# Fitting an antibody to ribosomal protein uL23

How can antibody loops grip a surface that mixes oily side chains with charged ones? At this site on the large ribosomal subunit protein uL23 of Thiobacillus denitrificans, leucines and phenylalanines lie among lysines and acidic residues. A binder must cover the former without stranding the latter.

Target sequence: MGAISQERLLKVILAPVISEKSTRVADKLNQVVFRVLPDATKQEIGAAVASLFKVEVAGVQVLNVKGKVKRSGRVMGRRDSWKKAYVTLKPGQDIDFASGQ

Starting antibody Fv: VH: QVQLVQSGGEVKKPGASVKVSCKASGYTFTRRPISWVRQAPGQGLEWMGWINPRRGRTNYEQKFQGRVTMTTDTSTGTAYMELRSLTSDDTAVYYCAREAPHRLYGLFISLYDVWGQGTTVTVSS VL: DIQLTQSPDSLAVSLGERATINCKSSQSLYLPYLKKNLLAWYQQKPGQPPKLLIYWASTRASGVPDRFSGSGSGTDFTLTISSLQAEDVAVYYCQQAVMSPYTFGGGTKVDIK

Backbone model:
């Protein structure tokens, strides 16, 4: 397994996914949900979350989300695909997504 | 008022250890990591590591790995940094600094919004 | 490790004149998750700890006078003091918060000409 560069790890996590469903997942399954790069692997995602949030990761599950079809002038196109990651934290770990007060 | 108050200066011989304390007040101690940064005489700033008081998790700069131990006492709101096997190259002012939060996305950013006054450690034979 | 190179090493500026300090990073300081450049500027006066002036490359910390401004993105960053005052005589450091080890620039000493 080649080493994952630190620069790569900083790029793979794009945003948290905050919803009623993801809030319930966090409470019940100790999981947090992120938008990640479409080409990110489970290994990269786990390493990135551990590094960025200073936590221990138990597992990663991913879902590819296709971009919606759009029209741009006379050309049909597609918005960029993105990947959703469900990251399970080890017991006693959490990530606080409370608003920046 | 947020403050970080450090223990007094120390003079040590090579091979000894030093343990610097950093007492926090004015905020919830367990909500912010503490970094330790040192500055040799006439030199710039050098990051040594951080400790997250919530579970005592640490991250040390490689050159200090094996020689440094960072701990906290959450009942008193105090962080500690112990540096072992001192040499003259360890003569410096040692600072504790509080990491700024980014509450919106759950990150702690290693930007230092509050600093202790510094603790001078002199290592000489 | 990310290296930060500050220039100049020292700078002498007349009272009321503009002082400009540059910081160049060996790699991008942009963090997509936050959509921010994680670069900070600190002021350190003799015998004192550093004081945070600017974070996220361009945001002034609380209580920092308007004459201090930060700019830049990616790898090139600038701290500007628009009208130097006597109390601004200090050493200024840039610092990256992107990845461990969280490195500092070598510092720029600012003096009154």
């Amino acid at each position: 397994m080649g080493a994952i560069s630190q620069e790569r790890l900083l790029k793979v996590i794009l945003a948290p996914v905050i919803s009623e469903k993801s809030t319930r997942v966090a409470d019940k399954l100790n999981q947090v949900v992120f938008r990640v790069l479409p080409d990110a692997t489970k290994q990269e995602i786990g390493a990135a979350v551990a590094s960025l949030f200073k936590v221990e990761v138990a597992g990663v599950q991913v879902l590819n989300v296709k971009g919606k079809v759009k029209r741009s002038g006379r050309v049909m196109g597609r918005r960029d695909s993105w990947k959703k990651a469900y990251v399970t934290l080890k017991p006693g770990q959490d990530i606080d997504f409370a608003s920046g007060q | 008022q947020v403050q970080l108050v450090q223990s007094g200066g120390e003079v040590k011989k090579p091979g000894a250890s030093v343990k610097v304390s950093c007492k926090a007040s004015g905020y919830t101690f367990t909500r912010r990591p503490i970094s330790w940064v040192r500055q040799a005489p006439g030199q710039g700033l050098e990051w040594m590591g951080w400790i997250n008081p919530r579970r005592g998790r640490t991250n040390y700069e490689q050159k200090f790995q094996g020689r440094v131990t960072m701990t906290t006492d959450t009942s008193t709101g105090t962080a500690y940094m112990e540096l072992r096997s001192l040499t003259s190259d360890d003569t410096a002012v040692y600072y504790c600094a509080r990491e700024a939060p980014h509450r919106l996305y759950g990150l702690f950013i290693s930007l230092y919004d509050v600093w202790g006054q510094g603790t001078t450690v002199t290592v000489s034979s | 490790d990310i290296q930060l190179t500050q220039s100049p090493d020292s700078l002498a500026v007349s009272l009321g004149e503009r002082a400009t300090i540059n910081c160049k990073s060996s790699q991008s300081l942009y963090l997509p998750y936050l959509k921010k450049n994680l670069l900070a500027w600190y002021q350190q006066k003799p015998g004192q700890p550093p004081k945070l002036l600017i974070y996220w490359a361009s945001t002034r910390a609380s209580g920092v006078p308007d004459r201090f401004s930060g700019s830049g993105s990616g790898t090139d960053f600038t701290l500007t003091i628009s009208s130097l005052q006597a109390e601004d005589v200090a050493v200024y450091y840039c610092q990256q918060a992107v990845m461990s080890p969280y490195t500092f620039g070598g510092g720029t000493k600012v003096d009154i000409k």

All structures and binding changes here are computed predictions, with no laboratory measurement behind them. Binder residues are marked HC (heavy chain) or LC (light chain), and unmarked residues belong to the target. Numbering is sequential along each chain. Each mutant is compared with the reference, the best design so far.

## LC P32V

Problem. LC P32, in CDR-L1, rests against target K11. Is predicted binding lower or higher after LC P32V?

Solution. Much higher, and this mutant becomes the reference. Valine still touches K11, so the contacts do not explain the gain. Removing proline frees a backbone NH and relaxes the loop, which may improve its fit against the target helix.

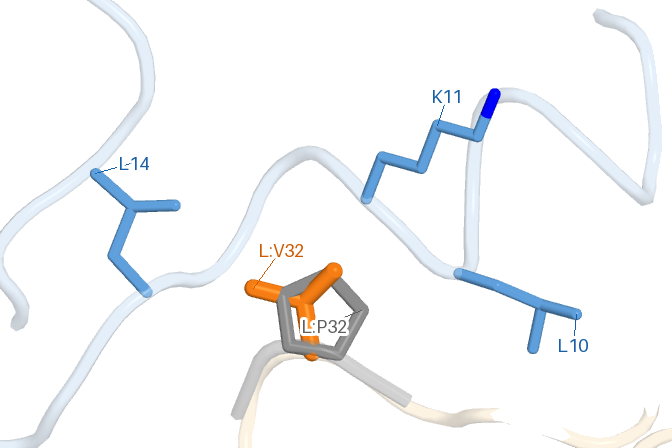
LC P32V beside target L10, K11 and L14, with the old side chain gray, the new one orange and target residues blue. Each close-up shows one of several predicted models, with close polar atoms joined by dashes; a bond that most other predictions lack is treated as absent in the text.

## HC R55N

Problem. HC R55, in CDR-H2, hydrogen-bonds to the backbone of target P91 and lies against Q93. True or false: HC R55N is predicted to favor binding.

Solution. False; it is about the same, and the reference stays. Asparagine only grazes K54, G92 and Q93, suggesting that the arginine's contacts contribute little.

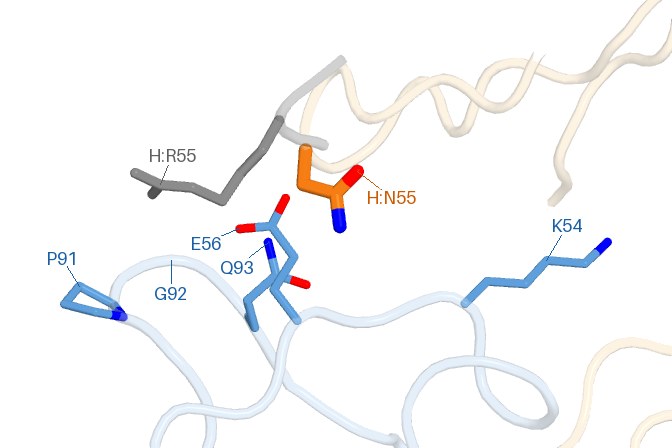
HC R55N near target P91, G92 and Q93.

## HC R31L + HC E99Y + HC G106P + LC V98T

Problem. HC R31 and HC E99 form salt bridges with target D96 and K54, respectively. HC G106 skims F53 and I95 through F97, while LC V98 contacts L10. Are these substitutions expected to enhance or reduce affinity?

Solution. They are expected to reduce it greatly, and no reliable pose emerges. Removing two salt bridges is a plausible cause, but no single substitution can be blamed.

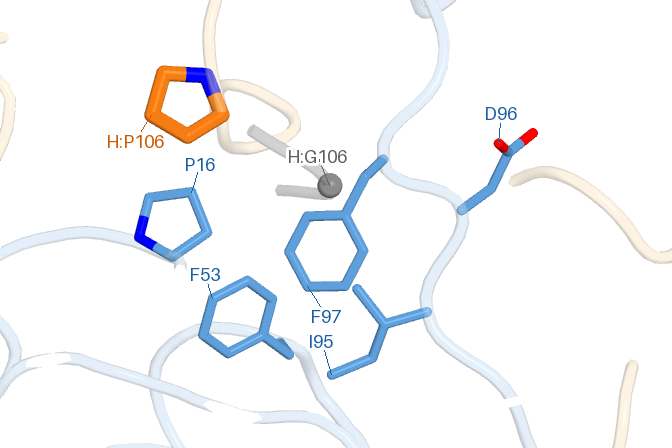
HC G106P, laid onto the earlier design's pose, near target F53, I95, D96 and F97.

## LC Y33F

Problem. LC Y33 covers target I13, L14, A15, P16, F34 and F53. Gain, loss or no change in predicted binding from LC Y33F?

Solution. Loss. Phenylalanine keeps all those neighbors. Elsewhere, HC R57 reaches E56, HC Y105 reaches F97, and HC G106 makes a backbone hydrogen bond with D96. These contacts leave the decline unexplained.

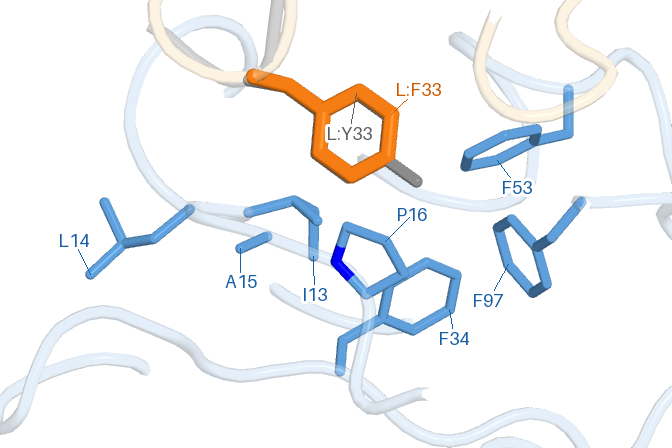
LC Y33F against target I13 through P16, F34 and F53.

## LC L31F

Problem. LC L31 sits against target L10 and L52. Does LC L31F lower or raise modelled binding?

Solution. It lowers it. The ring touches both leucines, but HC R57 loses contact with V55. Phenylalanine finds no new partner and may shift the fit in this background.

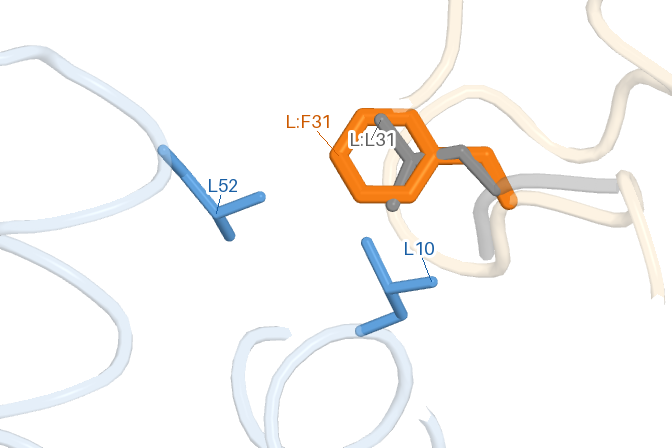
LC L31F beside target L10 and L52.

## HC G106N + HC L107I + LC L31D + LC M99F

Problem. HC G106 lightly meets the target around D96, and HC L107 contacts L52 and F53. LC L31 touches L10 and L52, and LC M99 touches Q6 and L10. True or false: this combination should favor binding in the model.

Solution. False; it strongly disfavors binding and yields no dependable pose. Placing aspartate against two leucines could be costly, though its effect is not isolated.

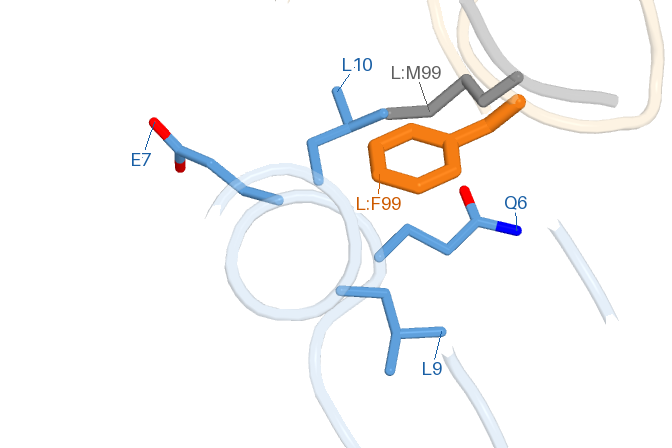
LC M99F near target Q6, E7, L9 and L10.

## LC Y102M

Problem. LC Y102, in CDR-L3, just brushes target K54. Is LC Y102M expected to be affinity-enhancing or affinity-reducing?

Solution. Expected to be reducing. Methionine makes no lasting target contact. HC F108 now meets K54 and the LC S100 backbone bonds to Q6, while HC R57 leaves V55. The tyrosine may help position the surrounding loops.

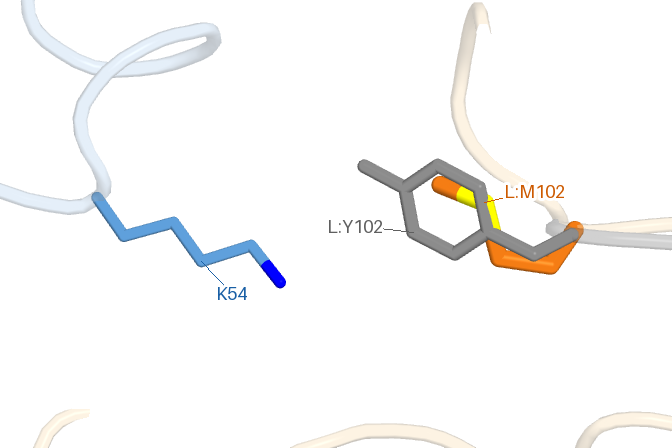
LC Y102M near target K54.

## HC R54A + HC P101D + LC L31T + LC Y33R

Problem. HC R54 grazes target G92, and HC P101 has no stable target partner. LC L31 contacts L10 and L52, while LC Y33 covers I13 through P16, F34 and F53. Does the model give a gain, a loss or no change?

Solution. A large loss, with no trustworthy pose. Arginine and threonine probably suit these nonpolar patches poorly, although the HC substitutions could also contribute.

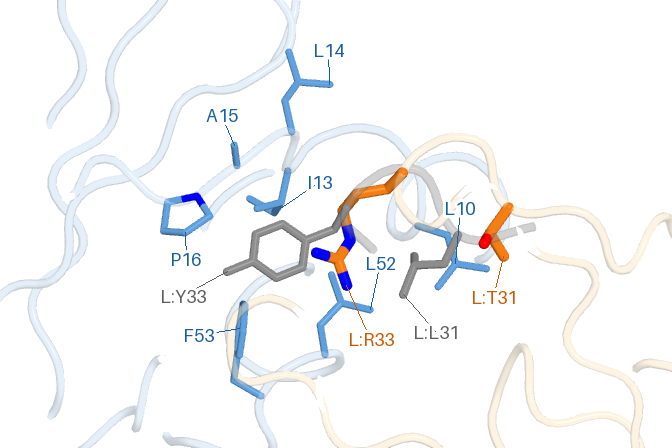
LC Y33R and LC L31T near target L10, I13 through P16, L52 and F53.

## LC V98M

Problem. LC V98, in CDR-L3, leans on the helical target residue L10. Is predicted binding lower or higher after LC V98M?

Solution. Much lower. Methionine still reaches L10, but HC S110 loses its hydrogen bond to K54. The longer side chain may displace neighboring loops, with effects across the interface.

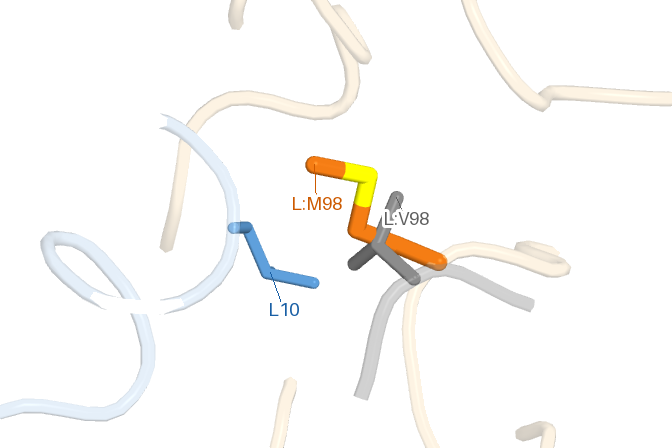
LC V98M against target L10.

## HC Y105L + HC Y112F + LC L31Q + LC V32L

Problem. HC Y105 rests on target P16, and HC Y112 makes no persistent target contact. LC L31 meets L10 and L52, and LC V32 meets K11. True or false: these substitutions are predicted to favor binding.

Solution. False; binding is strongly disfavored and the pose is uncertain. Losing the ring at P16 or putting a polar amide against the leucines might be responsible, but the effects cannot be separated.

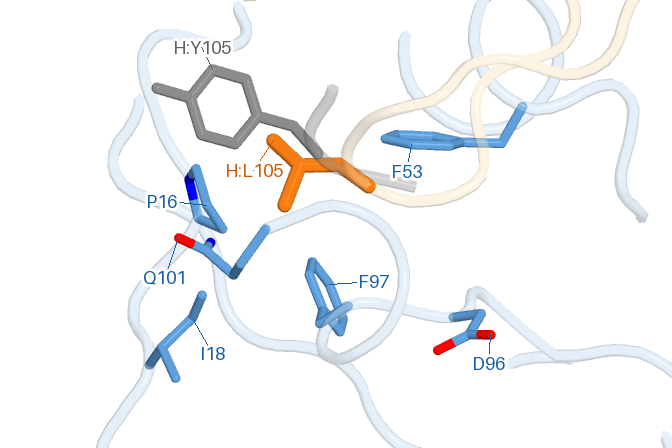
HC Y105L near target P16, I18 and F97.

## LC M99F

Problem. LC M99 touches Q6 and L10 on the target's first helix. Is LC M99F alone expected to enhance or reduce affinity?

Solution. It is expected to enhance it, and this mutant becomes the reference. Phenylalanine keeps both contacts and adds L9 and S51, probably filling space between two helices. The earlier combination containing it had concealed this benefit.

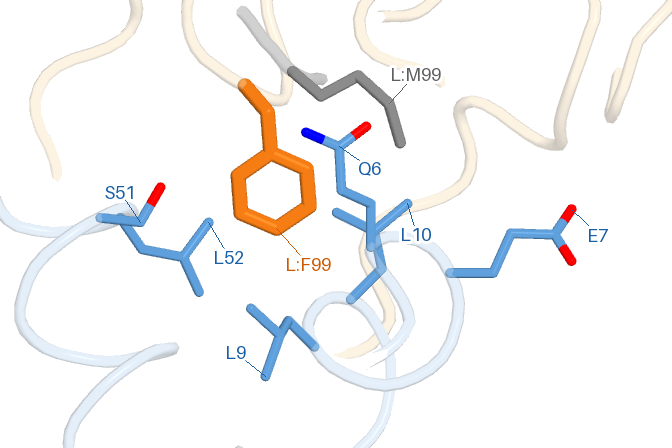
LC M99F among target Q6, L9, L10, S51 and L52.

## HC R103K + HC G106H + HC S110D + LC V98I

Problem. HC R103 skims target S99 and Q101, and HC G106 skims F53 and I95 through F97. HC S110 hydrogen-bonds to K54, and LC V98 contacts L10. Predicted gain, loss or no change?

Solution. A large loss. HC D110 forms a salt bridge with K54, HC H106 meets D96, and HC Y105 adds F97. HC K103 remains peripheral, and LC I98 keeps L10.

However, the reference's backbone hydrogen bond between LC V32 and L10 disappears, as do the contacts of LC Q27 with E7 and HC R55 with G92. The new salt bridge apparently cannot compensate.

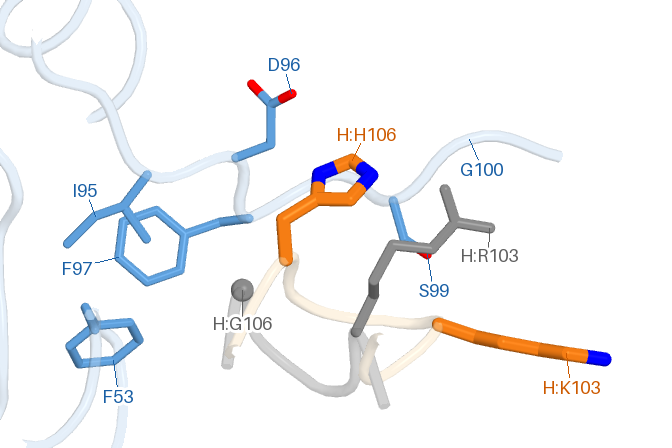
HC G106H and HC R103K near target D96, F97, S99 and G100.

## HC R57K + HC L104Y + HC Y105F + LC V98F

Problem. HC R57 hydrogen-bonds to the backbone of target K54, and HC L104 has no regular partner. HC Y105 contacts P16, and LC V98 contacts L10. Is modelled binding lower or higher after these substitutions?

Solution. Much lower. HC K57 bonds to the V55 backbone, HC Y104 reaches Q101, HC F105 adds I18, and LC F98 keeps L10. The HC R55 bond moves from G92 to P91.

Again, LC Q27 leaves E7 and LC V32 loses its bond to L10. Both this mutant and the previous one enlarge LC V98, making crowding there a plausible but unproven cause.

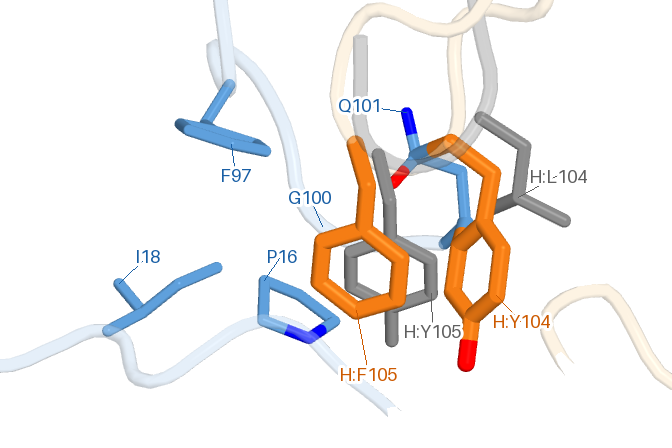
HC Y105F and HC L104Y near target P16, I18 and Q101.

## HC P33F + HC L104K + HC F108N + LC Y33F

Problem. HC P33 and HC L104 make no consistent target contact, while HC F108 brushes L52 and K54. LC Y33 covers I13, A15, P16, F34 and F53. True or false: this set is predicted to favor binding.

Solution. True, and all four substitutions enter the reference. HC F33 lies against K54, and the HC N108 backbone hydrogen-bonds to that lysine. HC K104 grazes F97, and LC F33 retains the tyrosine's contacts. HC Y105 gains F97, while HC L107 loses L52.

Closer enclosure of K54 may explain the gain. LC Y33F was unfavorable alone in an earlier reference, so it may be helpful here or simply outweighed.

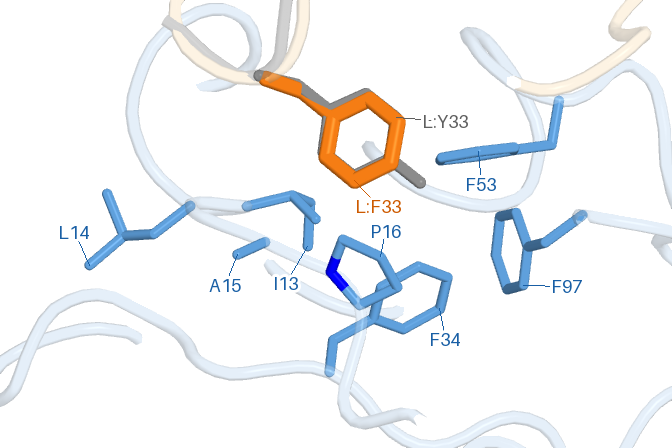
LC Y33F among target I13, A15, P16, F34 and F53.

## HC G106N

Problem. HC G106, in CDR-H3, now only skims target S99. Is HC G106N expected to be affinity-enhancing or affinity-reducing?

Solution. Expected to be neither, so the reference stays. Asparagine lightly touches D96, S99 and G100, and LC F33 adds F97. There seems to be room for the amide but no firm partner.

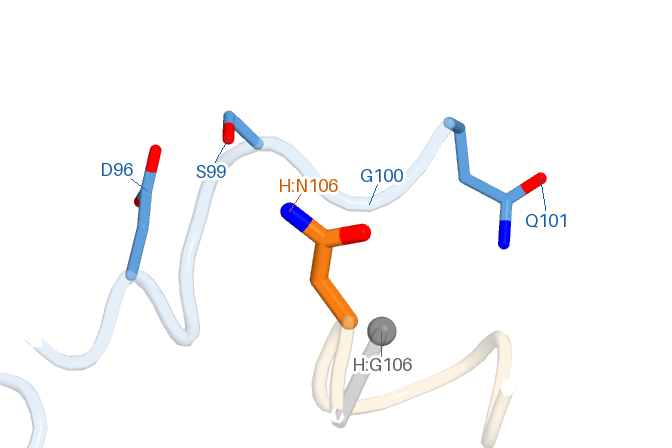
HC G106N near target D96, S99 and G100.

## LC L31Y

Problem. LC L31 still lies against target L10 and L52. Gain, loss or no change in computed binding from LC L31Y?

Solution. Essentially no change, and leucine is kept. Tyrosine contacts the same pair. LC F33 and LC L34 reach L52, while LC Q27 loses a hydrogen bond to Q6, changes that may offset each other. Neither aromatic tried here improves on leucine.

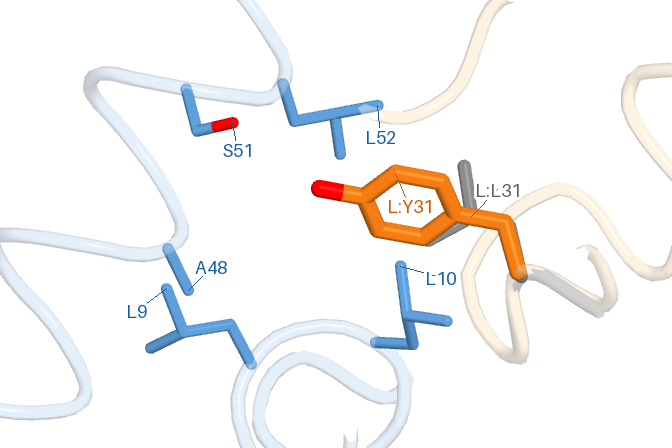
LC L31Y beside target L10 and L52.

## What this target wants

The best design carries HC P33F + HC L104K + HC F108N + LC P32V + LC Y33F + LC M99F. Its modelled interface is confident, and its predicted binding is far better than the start's.

Final sequence: VH: QVQLVQSGGEVKKPGASVKVSCKASGYTFTRRFISWVRQAPGQGLEWMGWINPRRGRTNYEQKFQGRVTMTTDTSTGTAYMELRSLTSDDTAVYYCAREAPHRKYGLNISLYDVWGQGTTVTVSS VL: DIQLTQSPDSLAVSLGERATINCKSSQSLYLVFLKKNLLAWYQQKPGQPPKLLIYWASTRASGVPDRFSGSGSGTDFTLTISSLQAEDVAVYYCQQAVFSPYTFGGGTKVDIK

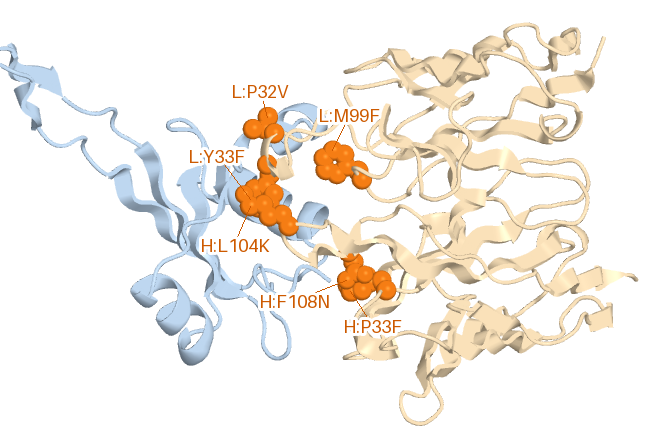
The final complex, with the target pale blue, the binder pale orange and side chains that differ from the start shown as orange spheres.

The predictions favor nonpolar cover around target L10: leucine at LC 31, valine at LC 98 and phenylalanine at LC 99. They favor valine over proline at LC 32, where the backbone can hydrogen-bond to L10. An aromatic at LC 33 covers the patch around P16, F34 and F53, supported by HC Y105 and HC L107.

Target K54 is the other focus. HC F33 and HC W50 lie against it, HC E99 balances its charge, and HC R57, HC N108 and HC S110 supply hydrogen bonds. Nearby, HC R54 pairs with D94. The individual contributions of these residues remain untested.

The predictions argue against enlarging LC V98, replacing LC Y102 with methionine and, less certainly, putting polar or charged side chains at LC 31 or LC 33. Additional contacts alone do not ensure better predicted binding, especially when they come at the expense of the fit along the L10 helix.